Nanobody design against an Aeromonas tail fiber assembly protein

The target is a tail fiber assembly protein from Aeromonas, or possibly one domain of it.

Target sequence: MWARLNSSNIVEETVTMNPLNRYHEKLVFIECQNDVKVGWVFDGEFHPPEEKHQEPLIAAKIQLSDKIQLSDQIINIIKPAVDGGYAKPEHTQLLADWQRYRYELTLVPEQPDWPENPQWPTEPEKVI

The site is a patch of strands and neighbouring loops near the start of this chain, and the binder is a nanobody of 122 residues.

Starting binder sequence: EVQLVESGGGVVQPGGSLRLSCAASGFTFSPPFMYWYRQAAGIERELIASILGYNGIKYADSVKGRFTISRDNSENTMYLQMNSLRAEDTGLYYCVKNRTYVRSFSDENLVWGQGTLVTVSS

In silico complex, binder last:
Amino acid sequence: MWARLNSSNIVEETVTMNPLNRYHEKLVFIECQNDVKVGWVFDGEFHPPEEKHQEPLIAAKIQLSDKIQLSDQIINIIKPAVDGGYAKPEHTQLLADWQRYRYELTLVPEQPDWPENPQWPTEPEKVI
Amino acid sequence: EVQLVESGGGVVQPGGSLRLSCAASGFTFSPPFMYWYRQAAGIERELIASILGYNGIKYADSVKGRFTISRDNSENTMYLQMNSLRAEDTGLYYCVKNRTYVRSFSDENLVWGQGTLVTVSS
């Protein structure tokens, strides 16, 4: 099998027959094993592109975890007073805002553009 | 006709440096696949450095960190900078190029220079 490279040494197509005298003479082809696929990278050996895909997922999961942790901290500070009936009215609304924000965070992984381009809900005010 | 001419070989002491040059003639220099091979007496040729595709560079383990392959497309010239030379680096050094933009597992489409001798001795 033969892999055609672009100018970034990325595989753009694969063919099963020797490309010599079958294609434009300046197209770059390398003979390869049958496991090589379009999108693989060549640096002397062929590598799948897996690392770039995983980095967005890891980054997005870290951001989500950090945002949920902050929301839990704020809720845990306010909620006992609201549940006990001695919170100020503005704290009752602040609790509701942070609880809604936390719920919306749990929906972010269900977005069509997750994990590459997540759309984060707007963070409530931090009054504490 | 494609011709490759190596130069820069000579006698050098252990730990010394040499820079080999490979000039190409008789064709437009278009080097997606260029190589340096070496051969010591009574031993098979060894691939030691490669330019692969548009920007791939690979070295044999025996020369990594000591040798640097480069090219100057405006001068139709490839170079091998050899540092920290050892007695086992003694041999005939060949500049090699694919005749086409197609690299096979077999080496049938290779163009070889005549070689330049490198001797590392005290």

Numbering runs sequentially along each chain and follows no antibody scheme. Of the nanobody's three binding loops, CDR1 rests on target V28 and I30, CDR2 lies near target N9 and F42, and CDR3 pairs with the target backbone at F29 and E31. All structures and outcomes here come from model predictions, and none from experiments. Each round makes its replacements in the current lead, the best design so far.

Q: What happens with F to L at position 105, in CDR3?

A: The replacement is expected to hurt, so the starting design stays. Binder F105 lies against target E31 and C32, with a backbone hydrogen bond to E31. The leucine variant cannot be placed reliably, so it is only an inference that this spot prefers a broad ring to a smaller, branched side chain.

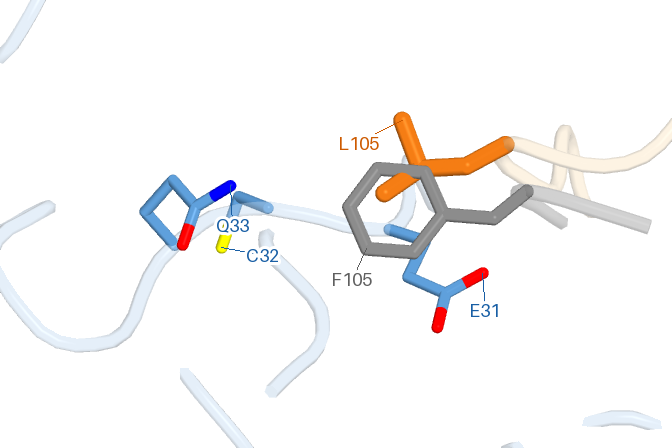
F to L at binder position 105, with the old side chain gray, the new one orange and target E31, C32 and Q33 blue. Dashes in these pictures mark polar contacts in a single prediction; the text follows the consensus of the predictions, so the two can differ.

Q: How does Y to N at position 101, also in CDR3, fare?

A: It comes out ahead in the prediction and becomes the current lead. The tyrosine touches target E25, K26 and V28. Asparagine gives up K26, keeps the backbone pairing with target F29 and adds a hydrogen bond to the backbone of target E25. Its short amide may help anchor the loop, although binder R103 loses contact with target I30.

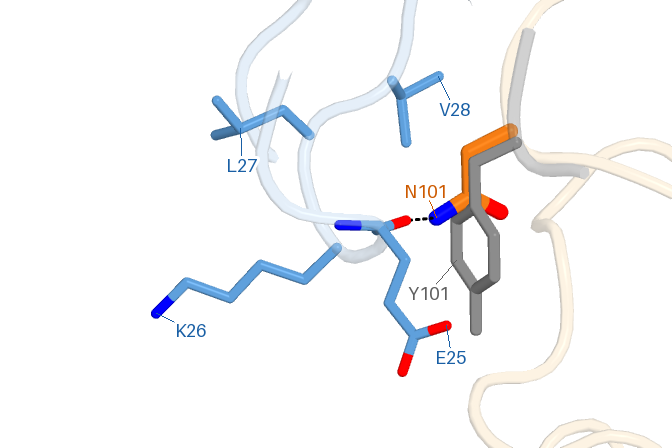
Y to N at binder position 101, beside target E25, K26 and V28.

Q: What about V to W at position 102, next along the loop?

A: The modelled interaction gets much weaker, and valine stays. It nestles against target P19, L20 and F29, a nonpolar patch suited to a compact hydrophobic group. Tryptophan is probably too bulky, though there is no dependable pose to show a clash.

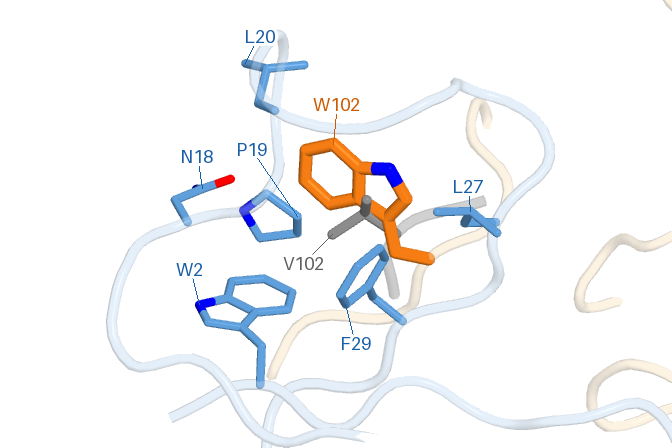
V to W at binder position 102, near target P19, L20 and F29.

Q: What does F to Y at position 105 do?

A: It is predicted to be harmless but brings no gain, so phenylalanine remains. Tyrosine preserves the contacts with target E31 and C32 and adds a hydrogen bond to the backbone of target Q33. That bond may only repay the cost of taking the hydroxyl out of water.

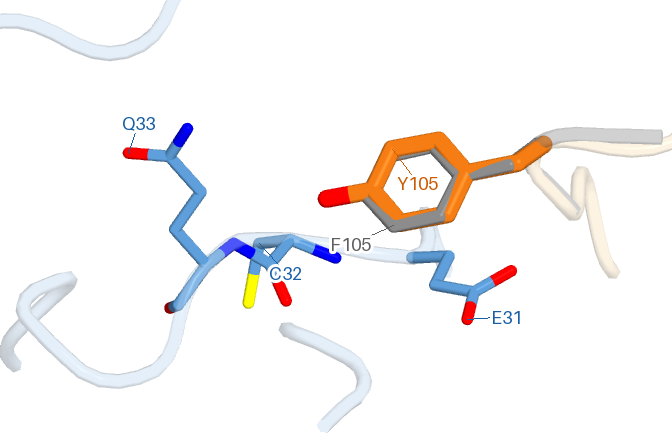
F to Y at binder position 105, beside target E31, C32 and Q33.

Q: What follows from Y to R at position 54, in CDR2?

A: This is predicted to be harmful and is dropped. The tyrosine leans on target S7, and its backbone hydrogen bonds to target N9. Arginine loses that bond and only grazes S7, although binder R103 regains target I30. A flexible, charged chain seems a poor substitute for the ring.

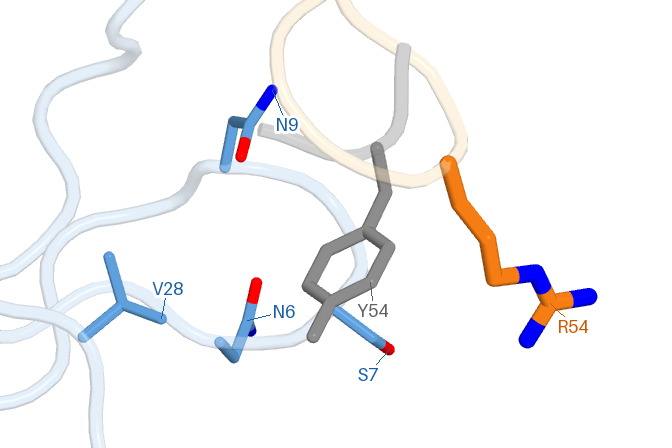
Y to R at binder position 54, near target N6, S7 and N9.

Q: How does Y to G at position 54 compare with the current lead?

A: It comes out behind in the prediction, so tyrosine stays. The contacts with target S7 and N9 disappear, and new ones elsewhere, binder F33 with target L5 and binder L52 with target D43, do not compensate. Having no side chain, glycine may both leave a gap and loosen the loop.

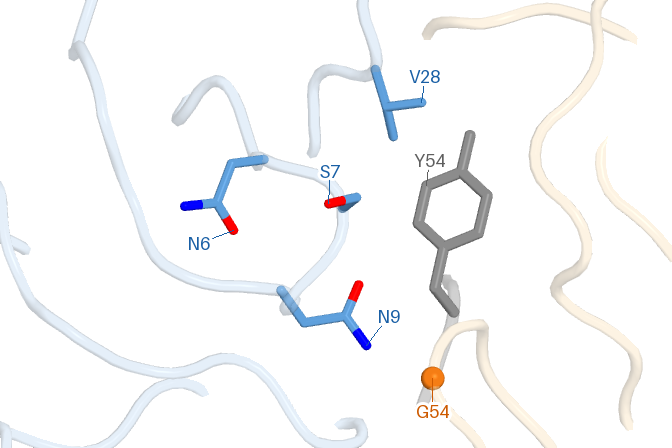
Y to G at binder position 54, near target N6, S7 and N9.

Q: What if L to I at position 52, in CDR2, accompanies N to Y at position 101?

A: The modelled interaction is about unchanged, and neither replacement is kept. Isoleucine still meets target F42 and reaches I30, but lacks leucine's backbone hydrogen bond to target N9. The restored tyrosine trades the bond to target E25 for contact with K26. Since asparagine was preferred earlier, isoleucine might be offsetting its loss, but it is not tested alone.

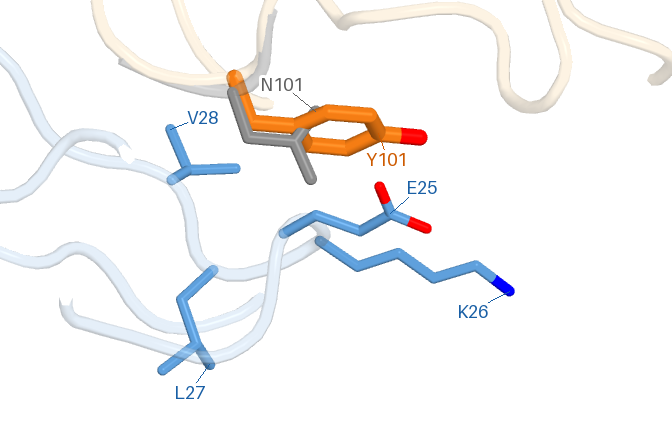
N to Y at binder position 101, beside target E25, K26 and V28.

Q: What is the effect of N to L at position 101?

A: It is expected to hurt badly and is discarded. Leucine is close to asparagine in size, but its side chain cannot hydrogen bond to the backbone of target E25, and no reliable pose emerges. Tyrosine also lacks that bond yet keeps its pose, so the trouble may be leucine's branched, wholly nonpolar character beside a charged loop.

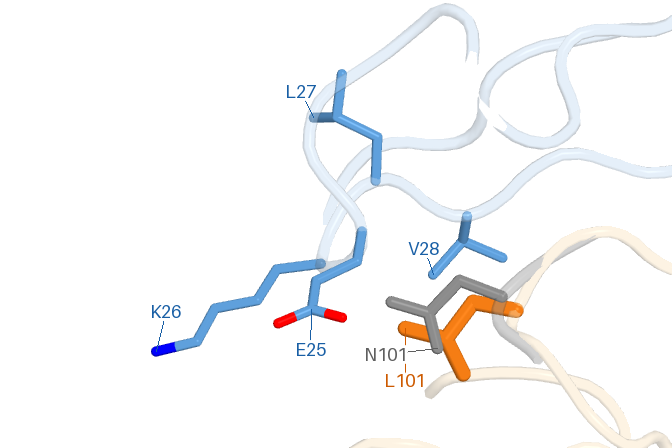
N to L at binder position 101, beside target E25, K26 and V28.

Q: What comes of P to Y at position 32, in CDR1, with Y to S at position 54?

A: The pair falls far behind in the prediction and is set aside. Proline rests on target V28, whereas the new tyrosine finds no lasting partner. Serine only brushes target S7 and loses the bond to N9. Binder F29 also leaves target E25 and K26, while binder R103 regains target I30. Both loops appear to lose their fit, and the blame cannot be divided.

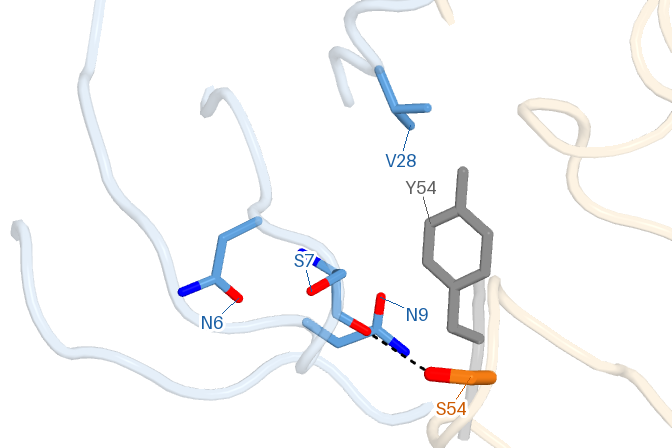
Y to S at binder position 54, near target N6, S7 and N9.

Q: How do R to Y at position 103 and F to L at position 105 fare together?

A: They are predicted to be very harmful, and the current lead stands. Binder R103 pairs its backbone with target F29 and E31, and binder F105 covers target E31 and C32. The variant has no trustworthy placement. Leucine was already unfavorable alone, and tyrosine may add to the damage by disturbing the pairing.

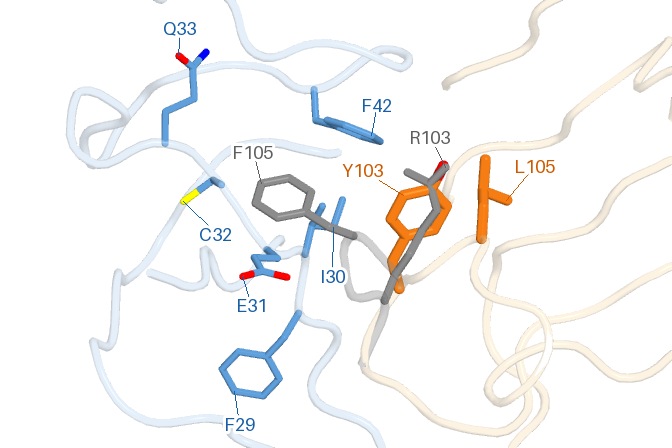
R to Y at binder position 103 and F to L at 105, along target F29 to Q33.

Q: What happens with Y to F at position 54 and G to K at position 56, both in CDR2?

A: The modelled interaction gets stronger, and both enter the current lead. Phenylalanine keeps the backbone bond to target N9 and extends the packing from target S7 to L5, N6, N9 and V28. Lysine reaches target D43, where glycine merely skimmed N9. Losing the hydroxyl may let the ring settle closer, and a positive charge may suit the acidic neighbour, but neither effect is isolated.

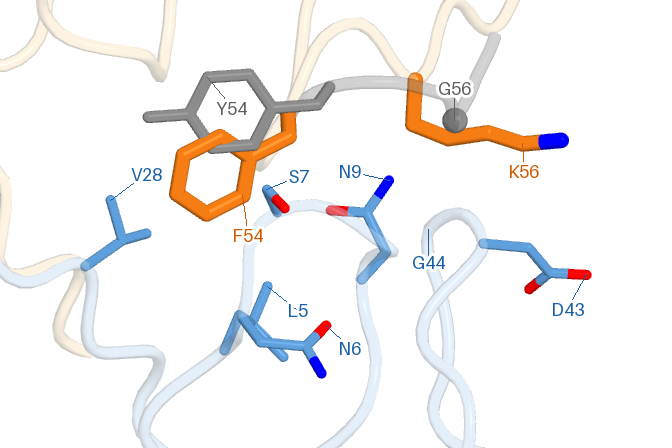
Y to F at binder position 54 and G to K at 56, near target L5, S7, N9 and D43.

Q: What does L to M at position 52 do?

A: It is predicted to be helpful and is carried forward. Both side chains lie against target F42, so that contact alone does not explain the gain. Flexible methionine may fit the ring better or let the loops adjust: binder K56 now touches target N9, and binder N101 touches target K26.

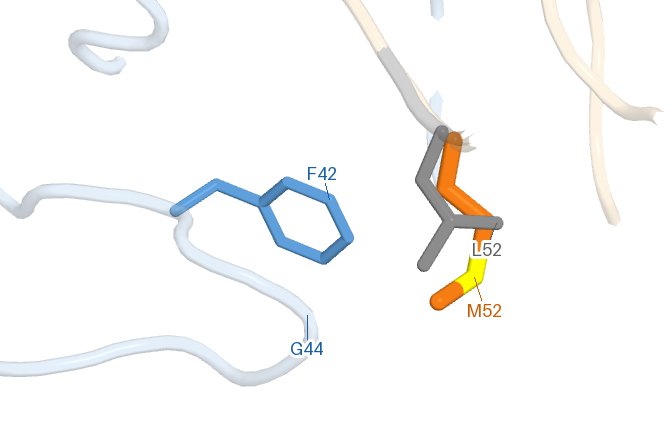
L to M at binder position 52, beside target F42 and G44.

Q: What about K to N at position 56 with F to W at position 105?

A: The pair comes out level in the prediction and is not adopted. Asparagine retains lysine's contacts with target F42 and D43, and hydrogen bonds to target N9 and the F42 backbone. Tryptophan keeps phenylalanine's contacts, adding target Q33 and a bond to the E31 backbone. These extra polar bonds may simply replace ones made with water.

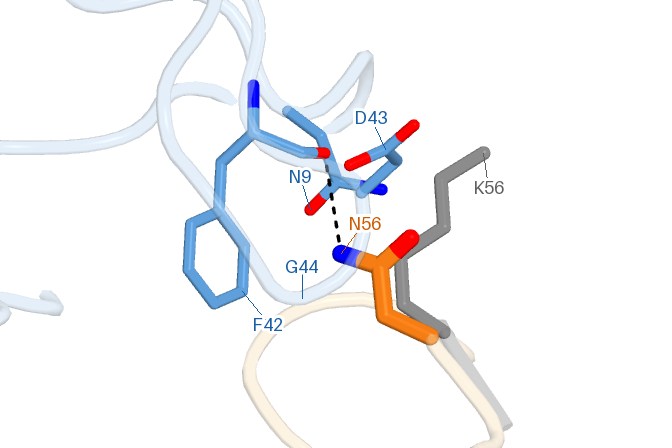
K to N at binder position 56, near target N9, F42 and D43.

Q: How does G to L at position 53, in CDR2, fare?

A: The modelled interaction weakens sharply, so glycine stays. It sits in faint contact with target L5, N9 and F42, while the leucine variant cannot be positioned with confidence. There may be no room for a side chain, or the loop may need a bend that glycine allows.

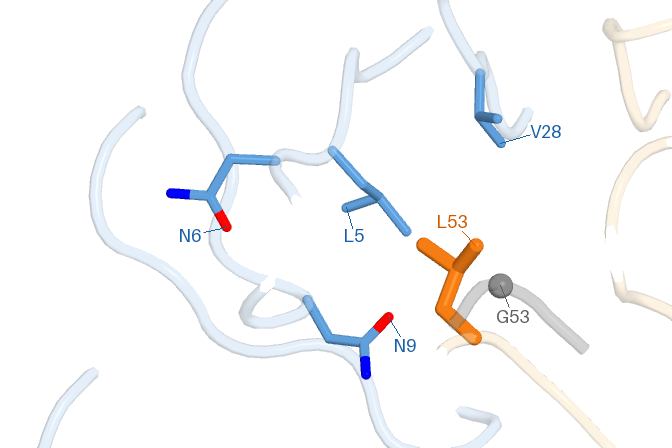
G to L at binder position 53, near target L5, N6, N9 and V28.

Q: What follows from F to L at position 33, in CDR1, with F to W at position 105?

A: This is expected to hurt greatly, and both are dropped. Binder F33 covers target V28 and I30, which leucine hardly reaches. Tryptophan again adds target Q33 and a bond to the E31 backbone. Binder F54 and K56 lose packing against target N9, and binder N101 shifts a hydrogen bond from target K26 to L27. As tryptophan was tolerated in another pair, leucine is the likelier cause, though it is not tested alone.

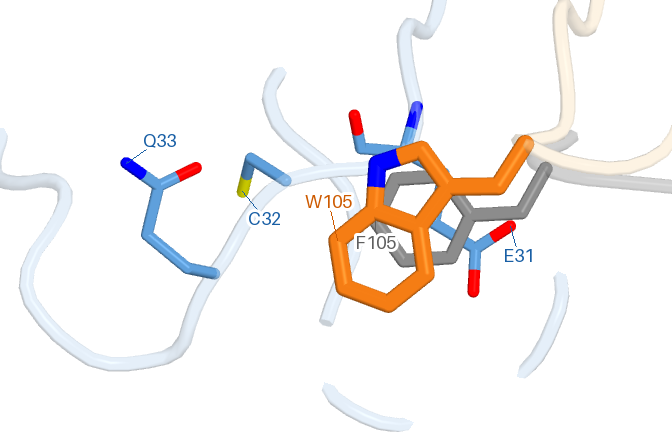
F to W at binder position 105, beside target E31, C32 and Q33.

Q: What if P to T at position 32 accompanies R to T at position 103?

A: The design lands far behind in the prediction and is not kept. Proline supplies contact with target V28, and arginine the backbone pairing with target F29 and E31. Threonine could alter the shape of either loop, but without a credible pose the cause remains open.

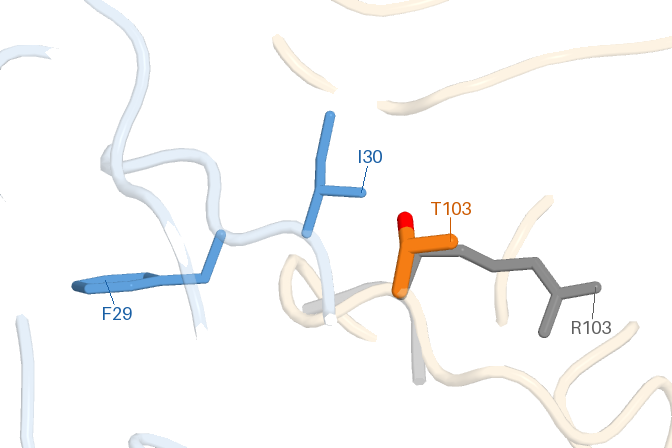
R to T at binder position 103, beside target F29 and I30.

Q: What comes of F to T at position 54 with K to D at position 58, both in CDR2?

A: The combination is predicted to be very harmful, leaving the current lead in place. Binder F54 spans target L5, N6, S7, N9 and V28, and binder K58 touches target G44. No convincing pose is found for the variant. Threonine is probably too small to replace the ring, and aspartate may be repelled by target D43 and E45.

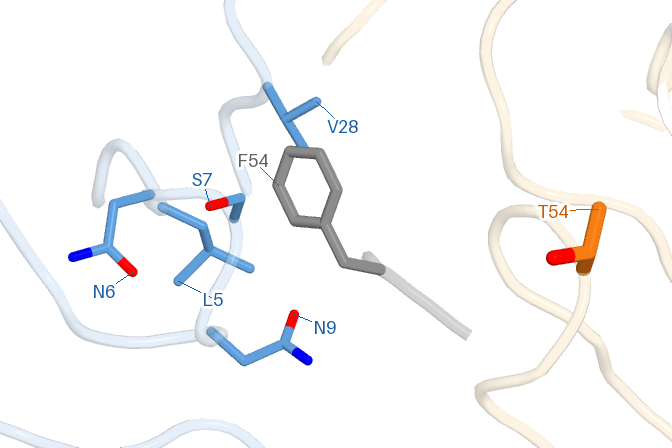
F to T at binder position 54, laid onto the earlier design's pose, near target L5, S7, N9 and V28.

The best design carries L to M at position 52, Y to F at position 54, G to K at position 56 and Y to N at position 101. It comes out far ahead of the start in the prediction, with moderate confidence in its modelled interface.

Final binder sequence: EVQLVESGGGVVQPGGSLRLSCAASGFTFSPPFMYWYRQAAGIERELIASIMGFNKIKYADSVKGRFTISRDNSENTMYLQMNSLRAEDTGLYYCVKNRTNVRSFSDENLVWGQGTLVTVSS

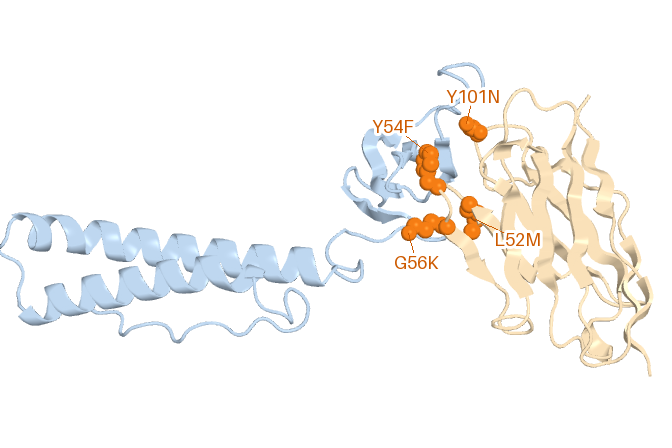
The whole final complex, with the target pale blue, the binder pale orange and the side chains that differ from the start as orange spheres.

Against this target, the predictions favor a CDR3 whose backbone pairs with target F29 and E31 through binder N101 and R103. They prefer a short polar amide at binder position 101, compact valine at 102 against target P19, L20 and F29, and an aromatic ring at 105. In CDR2 they favor methionine at 52 against target F42, glycine at 53, and phenylalanine at 54 together with lysine at 56. Binder P32 and F33, over target V28 and I30, look worth keeping, as do binder K58 and R103, although that evidence comes only from paired replacements.

The predictions disfavor added bulk at binder positions 53 and 102, leucine at 101 or 105, and loss of the ring at 54. Extra hydrogen bonds from binder positions 56 and 105 bring no predicted gain.